Designing a minibinder against a NUDIX domain protein

A tryptophan on a loop is the landmark of this site, offering a binder a broad aromatic ring to lie against. It belongs to the target, a NUDIX domain-containing protein from Actinomycetota. All structures and outcomes here come from computational prediction, and none has been confirmed by experiment.

Target sequence: MRVASLPAVSISPPLRGGKQIIPRPAGTRPGGPAPWRHLGEDDRVLDPVWVRERCLLLQPPLGVPAALVDARPAAVLVALFPEDGETHLVLMKRPESAPSHKGEISFPGGNRSSNDSNLRETALREAHEEVGIRPESVEVLAELPTIGTVKGAFAITPFVGFISQRPPLLPDPREVEEVFTVALSELLHPETWHSERWDLWGEEFDMSFYLLENETVWGATARILTGLLDALTSL

Starting binder, 78 residues: SEDENETEEEGLEKFMEFVEEKLEEFVEEFLEEDEKESEFEKKYEEMAELVPQMNGNYKGLSEEEKTSVFETLFNLII

In silico complex, binder last:
């Protein structure tokens, strides 16, 4: 856990969502309620075996959306594992020295390399390089729909992977400032998630935000999380 | 201080100067020589379009706050 870089005589606990300033477009409106708003506390604890089985039933996407055909391809690994009777996933924080996405919270992942035979290999290779997850420990359960970044420069295809136990996590400090894990029940918590409607460049965007203890997850990562959690909590 | 009397327009102009500086650093550090001028111009134009659409308060921002806002907005355009 990184406390703010500012010196202090007494350090207060971090505020929910952390210190990142995320300006909102003029005319930003509240979004709708959480898709999982009907779940009580006990029902937000998602059993890992059940989650694995549910992910295996997800329908593969029908292809890359036409708007993203020319976007640069990237892949991420949504690495799920059991811990303390519930499902957790792996997230990382980009370092301040990164060329882009400085300080952003994301899944392990990156751009497709010429040596990757497909995006699934991209996701596994990047997760290994960045946080030490061994590809052979990951059962890939599903491919989720490809999403674009807000301007559409990148097309991100997420792969859901299951690891039978908490993986050893070995962050590469050149790529990762911090790696951490979060329970799905924390992501589903009513105080964690909200959505907003943004108008940018003449288009409307449905923006998801996860206000964690010391960080806000938003952007593409939050969109992927919201889609997965909606799928897992819908009957 | 003089920053307390800063107009919104002055705050925006100062922030755009900061954006230009940060984009110069980005292109110099991370891009190939033949990409620098075109990518700088493209990104500067994208930021100049984006920044006025944001409801952000650009007046009196500290260097840390300007960095945080810049990175958020830069991540929206890349």
């Amino acid at each position: 856990m990184r406390v703010a870089s500012l010196p202090a005589v007494s350090i207060s606990p971090p505020l929910r969502g952390g210190k990142q300033i995320i300006p909102r477009p003029a005319g930003t409106r509240p979004g709708g309620p959480a898709p999982w708003r009907h779940l009580g506390e006990d029902d937000r604890v998602l059993d890992p075996v059940w989650v694995r089985e549910r992910c295996l039933l997800l329908q593969p996407p029908l292809g890359v959306p036409a708007a993203l055909v020319d976007a640069r391809p990237a892949a991420v690994l949504v690495a799920l594992f059991p811990e303390d009777g519930e499902t957790h996933l792996v997230l990382m924080k980009r370092p301040e020295s990164a060329p882009s996405h400085k300080g952003e919270i994301s899944f392990p992942g990156g751009n497709r390399s010429s040596n990757d035979s497909n995006l699934r290999e991209t996701a596994l290779r990047e997760a290994h390089e960045e946080v030490g997850i061994r590809p052979e420990s990951v059962e890939v359960l599903a491919e989720l729909p490809t999403i674009g970044t807000v301007k559409g420069a990148f097309a991100i295809t997420p792969f859901v992977g299951f690891i039978s136990q908490r993986p050893p996590l070995l962050p590469d400090p050149r790529e990762v400032e911090e790696v951490f894990t979060v329970a799905l029940s924390e992501l589903l918590h009513p105080e964690t998630w909200h959505s907003e409607r943004w108008d940018l460049w003449g288009e409307e965007f449905d923006m998801s935000f996860y206000l964690l203890e010391n960080e806000t997850v938003w952007g593409a990562t939050a969109r992927i999380l919201t889609g997965l959690l909606d799928a897992l909590t819908s009957l | 201080s003089e920053d307390e009397n800063e107009t919104e327009e002055e705050g925006l102009e100062k922030f755009m100067e900061f954006v230009e500086e940060k984009l110069e650093e980005f292109v110099e550090e991370f891009l190939e020589e033949d990409e620098k001028e075109s990518e700088f111009e493209k990104k500067y134009e994208e930021m100049a379009e984006l920044v006025p659409q944001m409801n952000g308060n650009y007046k009196g921002l500290s260097e840390e706050e300007k960095t945080s806002v810049f990175e958020t907005l830069f991540n929206l355009i890349i």

That tryptophan is target W201, and binder E49, L50, Q53 and I77 gather around it. The binder's second helix leads into a loop that follows target P23 to A26. Its third helix runs past target I21, W218 and H101, while F26 and F30 of its first helix rest on target P99. Each round changes the baseline, the best design so far.

Round 1. If F26I+E49I+S68I+I78T is made, binding is likely to be far poorer. In the baseline these positions meet, in order, target P99, W201, I21, and S100 with H101. S68I also removes a hydroxyl where the binder hydrogen-bonds to the I21 backbone. The variant cannot be placed reliably, so its contacts are unknown and no single change can be blamed.

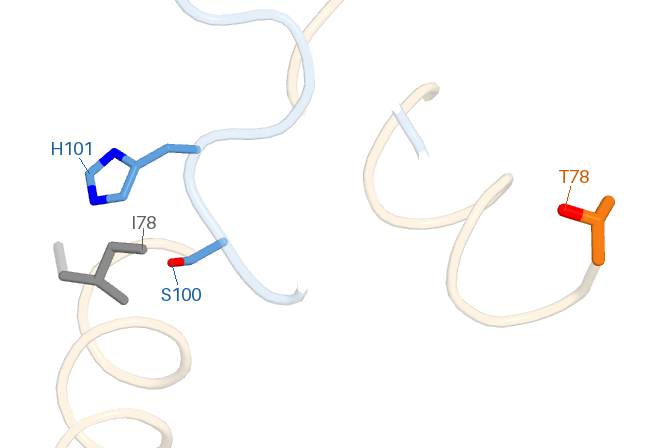
I78T laid onto the baseline pose, with the old side chain gray, the new one orange, and target S100 and H101 blue. These views use one predicted model apiece and draw its polar contacts as dashes; a bond that most other predictions lack is treated as absent in the text.

Round 2. With E46D+T72S in place, the binder is predicted to bind far better. The shorter D46 turns simple contact with target K151 into a salt bridge. S72 keeps the hydrogen bonds to target Q20 and the I21 backbone and stays against W218, but leaves I22 and P23. Binder F74 also reaches target S100. Either change could be responsible, and both enter the baseline.

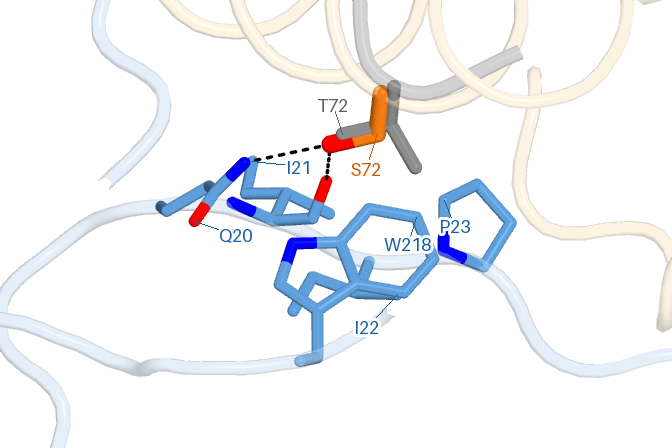
T72S among target Q20, I21, I22, P23 and W218.

Round 3. Following F30D+E65R, predicted binding is greatly reduced. Binder D30 loses the hold that phenylalanine had on target P99, while R65 still lies against target I21. The pose shifts, breaking binder N75's hydrogen bond to the target H101 backbone and drawing binder I78 off target S100. Either new charge may contribute.

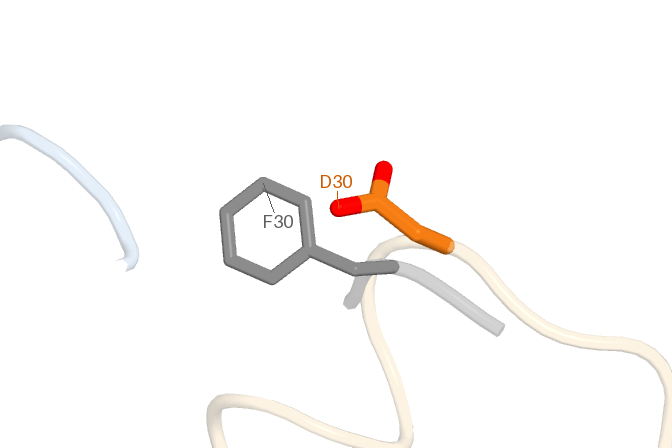
F30D, with the old binder laid onto the new pose and no target residue near enough to draw.

Round 4. By the model's reckoning, F30N+S38A+P52A+I78T binds more strongly than the baseline. Neutral N30 stays on target P99, so that contact does not require a ring. T78 remains against target S100 and adds a hydrogen bond to H101, a plausible benefit of a hydroxyl beside a polar loop. Neither alanine has a lasting target contact. All four changes carry forward, their shares unresolved.

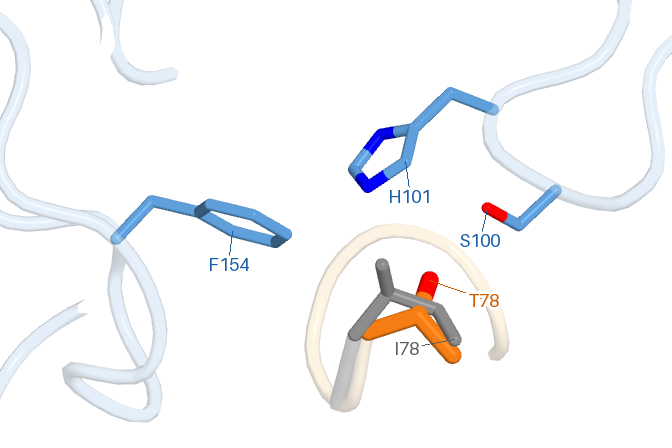
I78T beside target S100, H101 and F154.

Round 5. If F26E is made, binding is expected to be poorer. The binder trades ring packing on target P99 for a salt bridge to target K102. Binder N30 and F74 lose their packing, T78 loses a hydrogen bond to target H101, and binder E71 sits near the like-charged target E96. The salt bridge apparently cannot repay these costs.

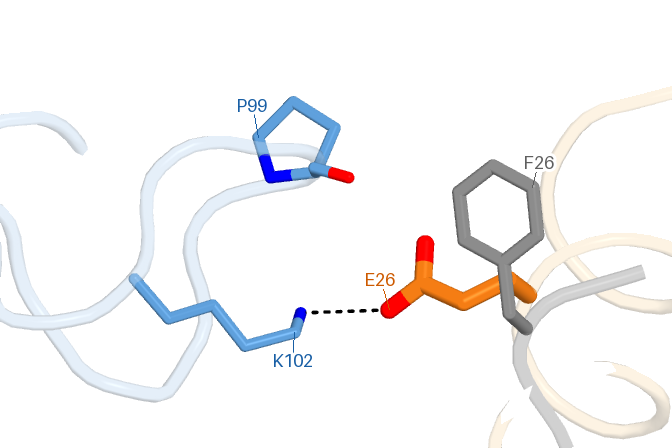
F26E with target P99 and K102.

Round 6. With G56F in place, modelled binding improves. The loop glycine has no steady partner, whereas phenylalanine covers target I21 and P23, and binder S72 regains target I22. This change is made alone and so earns the credit, probably by burying nonpolar surface. F56 joins the baseline.

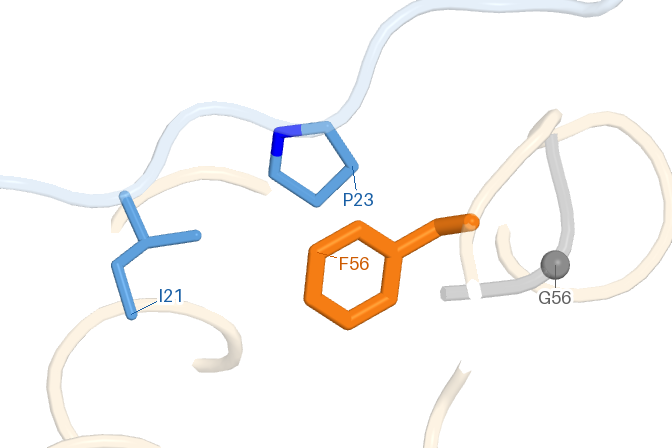
G56F with target I21 and P23.

Round 7. Following F56N+E64L+E71Y+I77M, computed binding is reduced. Binder N56 keeps target P23 but loses I21, M77 only grazes target K151 and W201, and position 64 stays out of contact. Y71 gains a hydrogen bond to target K102, yet binder F26 and N30 leave target P99. The lost packing seems to outweigh the new bond.

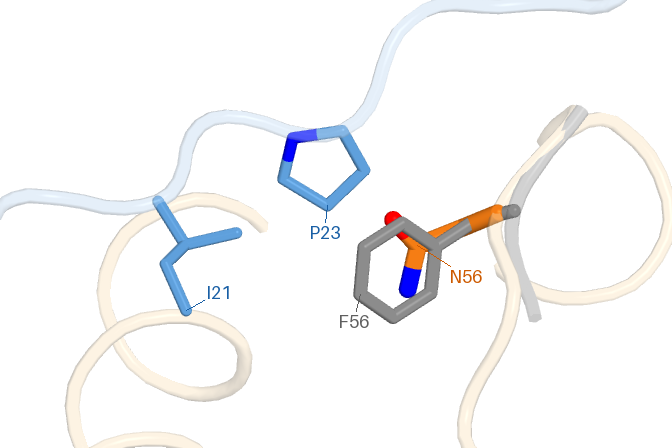
F56N with target I21 and P23.

Round 8. The model rates N55F+S72W a much weaker binder than the baseline. F55 preserves the backbone hydrogen bond with target R24 and the contact with A26. W72 reaches further, to target P23, W198 and F209, but forfeits the hydrogen bonds to Q20 and I21. Binder S68 and L73 also lose packing. Bulk at 72 looks like a poor substitute for a well-placed hydroxyl.

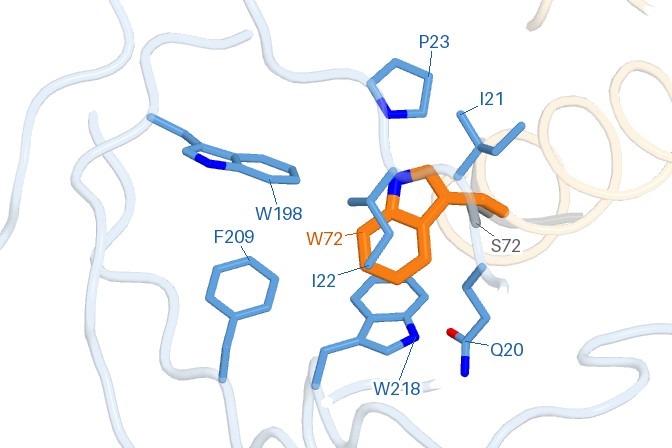
S72W among target Q20 to P23, W198, F209 and W218.

Round 9. If F26L+Q53D+M54W+E71W is made, binding is predicted to be far poorer. D53 keeps its backbone pairing with target A26 but loses L200 and the hydrogen bond to the W201 backbone, perhaps because aspartate is shorter and its side chain has no donor. Binder L26 only skims target P99 and K102, and W71 stays on K102. W54 adds contacts with target W198, L200 and the P23 backbone without rescuing the set.

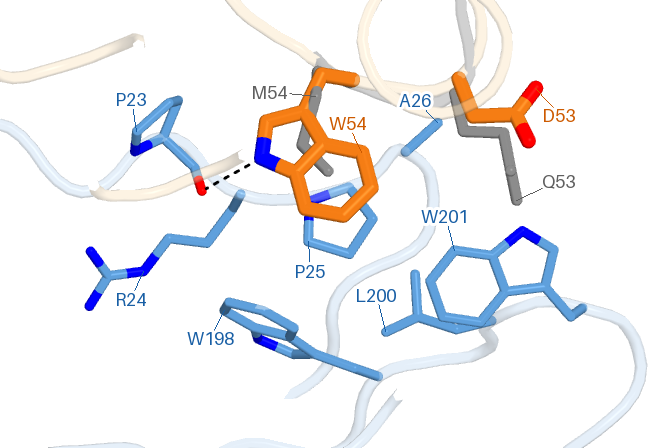
M54W+Q53D with target P23 to A26, W198, L200 and W201.

Round 10. With L50K in place, the binder is expected to bind worse. Lysine still touches target L200 and W201, but its neighbours suffer: binder Q53 loses both of those partners, and N55 slips off target A26. Leucine probably suits this hydrophobic patch better and helps seat the residues that follow it.

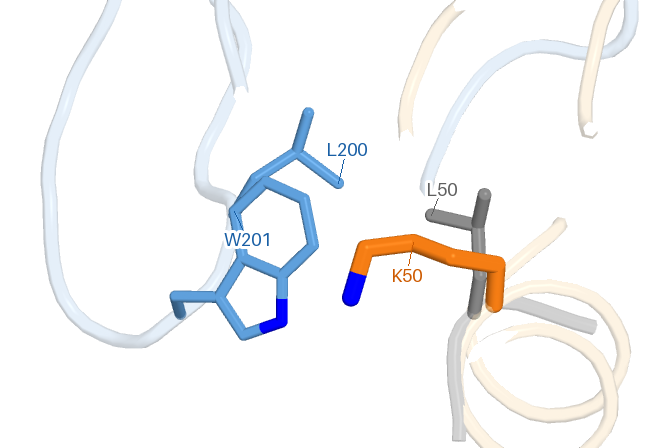
L50K against target L200 and W201.

Round 11. Following E49W+Q53I+E64K+V69F, predicted binding falls sharply. W49 extends from target W201 onto L200, while binder L50 loses L200 and I53 retains only its backbone bond with target A26. F69 meets target I21 and P23 as valine did, but binder F56 comes off P23. K64 has no stable partner. The larger rings may be displacing useful neighbours.

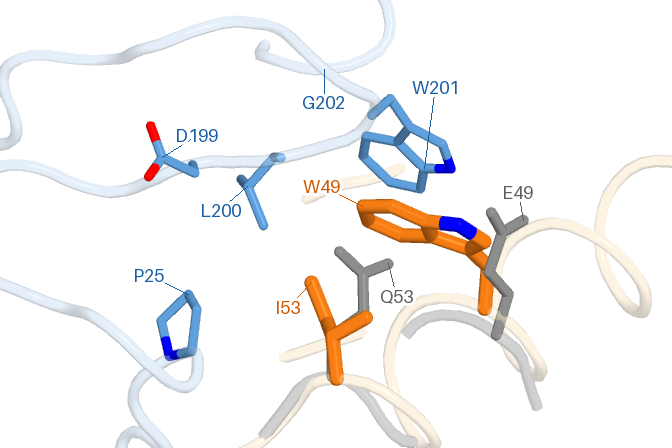
Q53I+E49W with target P25 and D199 to G202.

Round 12. By the model's reckoning, F26I+E49W+L50K+I77V is weaker than the baseline. Binder position 26 moves from target P99 to K102, and position 77 from target W201 to T149. W49 and K50 both touch W201, but K50 misses target L200, and binder Q53 again loses its bond to the W201 backbone, as with L50K alone.

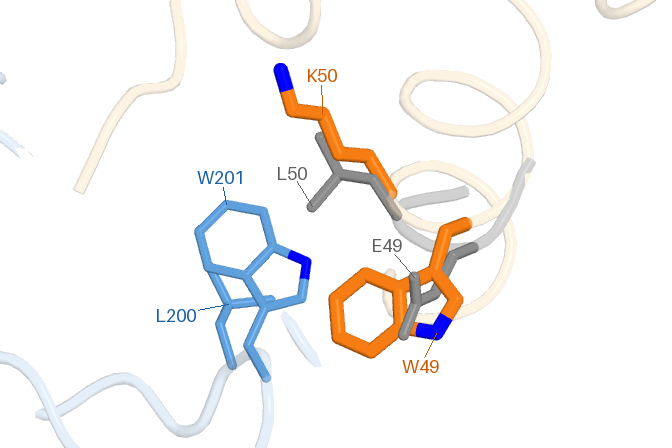
L50K+E49W with target L200 and W201.

Round 13. If E17K+Q53A+M54S+V69L is made, binding is likely to be much poorer. A53 keeps only the backbone pairing with target A26, and S54 merely brushes target P23 to P25, where methionine lay snugly. L69 holds target P23 but not I21, and position 17 stays outside the interface. Shortening 53 and 54 plausibly strips away important packing.

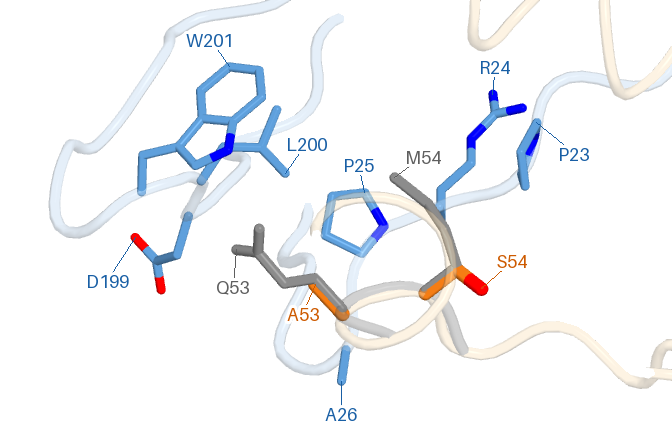
M54S+Q53A with target P23 to A26 and D199 to W201.

Round 14. With Q53F+N55L+S68W+S72Y in place, modelled binding is far worse. In the baseline, all four positions hydrogen-bond to the target's Q20 to A26 stretch. Large rings might crowd this close fit, but no trustworthy pose emerges to show it.

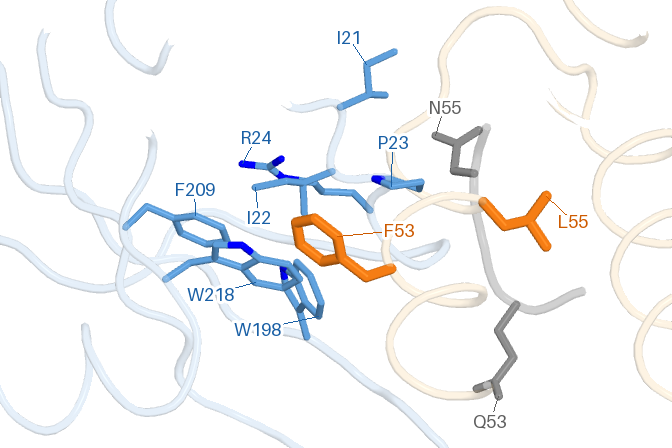
Q53F+N55L laid onto the baseline pose, with target I21 to R24, W198, F209 and W218.

Round 15. Following E49D+F56W+E71D+L73A, predicted binding is reduced. D49 swaps packing on target W201 for a hydrogen bond, and W56 covers target I21 and P23 as before. D71 stays on target K102 but lies near the negative E96, while A73 gives up target P23. Repulsion and thinner packing are both reasonable suspects.

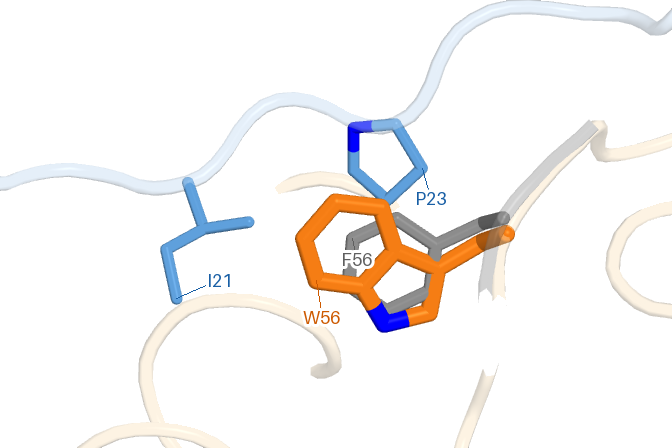
F56W with target I21 and P23.

Round 16. The model makes F26I+S68P+E71P+I77R a far weaker binder. The original residues meet target P99, I21, K102 and W201, respectively. Proline lacks the backbone hydrogen that a helix relies on, so the third helix may distort, though the placement is too uncertain for contacts to explain the result.

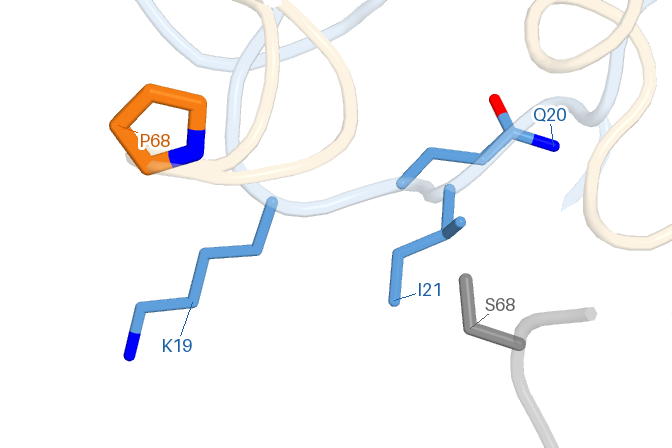
S68P laid onto the baseline pose, with target K19, Q20 and I21.

The best design overall is the round 6 baseline, F30N+S38A+E46D+P52A+G56F+T72S+I78T. It is predicted to bind far better than the start, with a confidently modelled interface.

Final binder: SEDENETEEEGLEKFMEFVEEKLEEFVEENLEEDEKEAEFEKKYEDMAELVAQMNFNYKGLSEEEKTSVFESLFNLIT

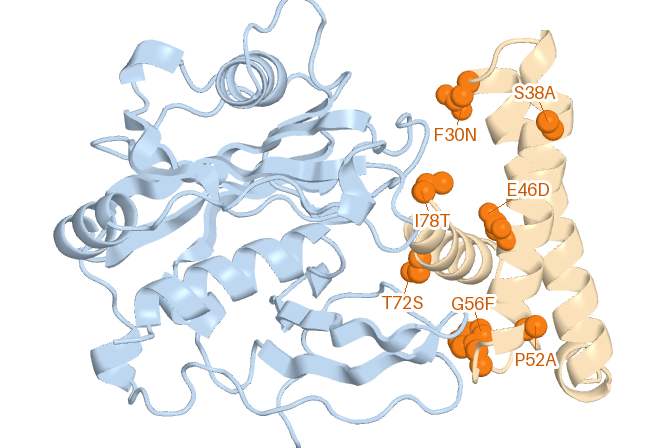
The final complex, with the target pale blue, the binder pale orange, and side chains that differ from the start as orange spheres.

The predictions favor hydrophobic cover for the target's nonpolar patches: binder L50 and I77 around target W201, binder L76 on target V150, W198 and W218, and binder M54, F56, V69 and L73 along target I21 to P25. Binder F26 is favored on target P99, where a neutral residue at 30 can join it. The evidence is cleanest for F26, L50 and F56, whose positions are each changed alone.

Among these, the predictions favor polar side chains of fitting size: glutamine at binder 53 for the target W201 backbone, serines at 68 and 72 for the target I21 backbone, and threonine at 78 for target H101. These preferences are inferred from combined changes, as is aspartate at 46, whose salt bridge is not among the final contacts. They argue against a charge at binder 26 or 50, bulk at 68 or 72, proline in the third helix, and any new contact gained by unseating its neighbours.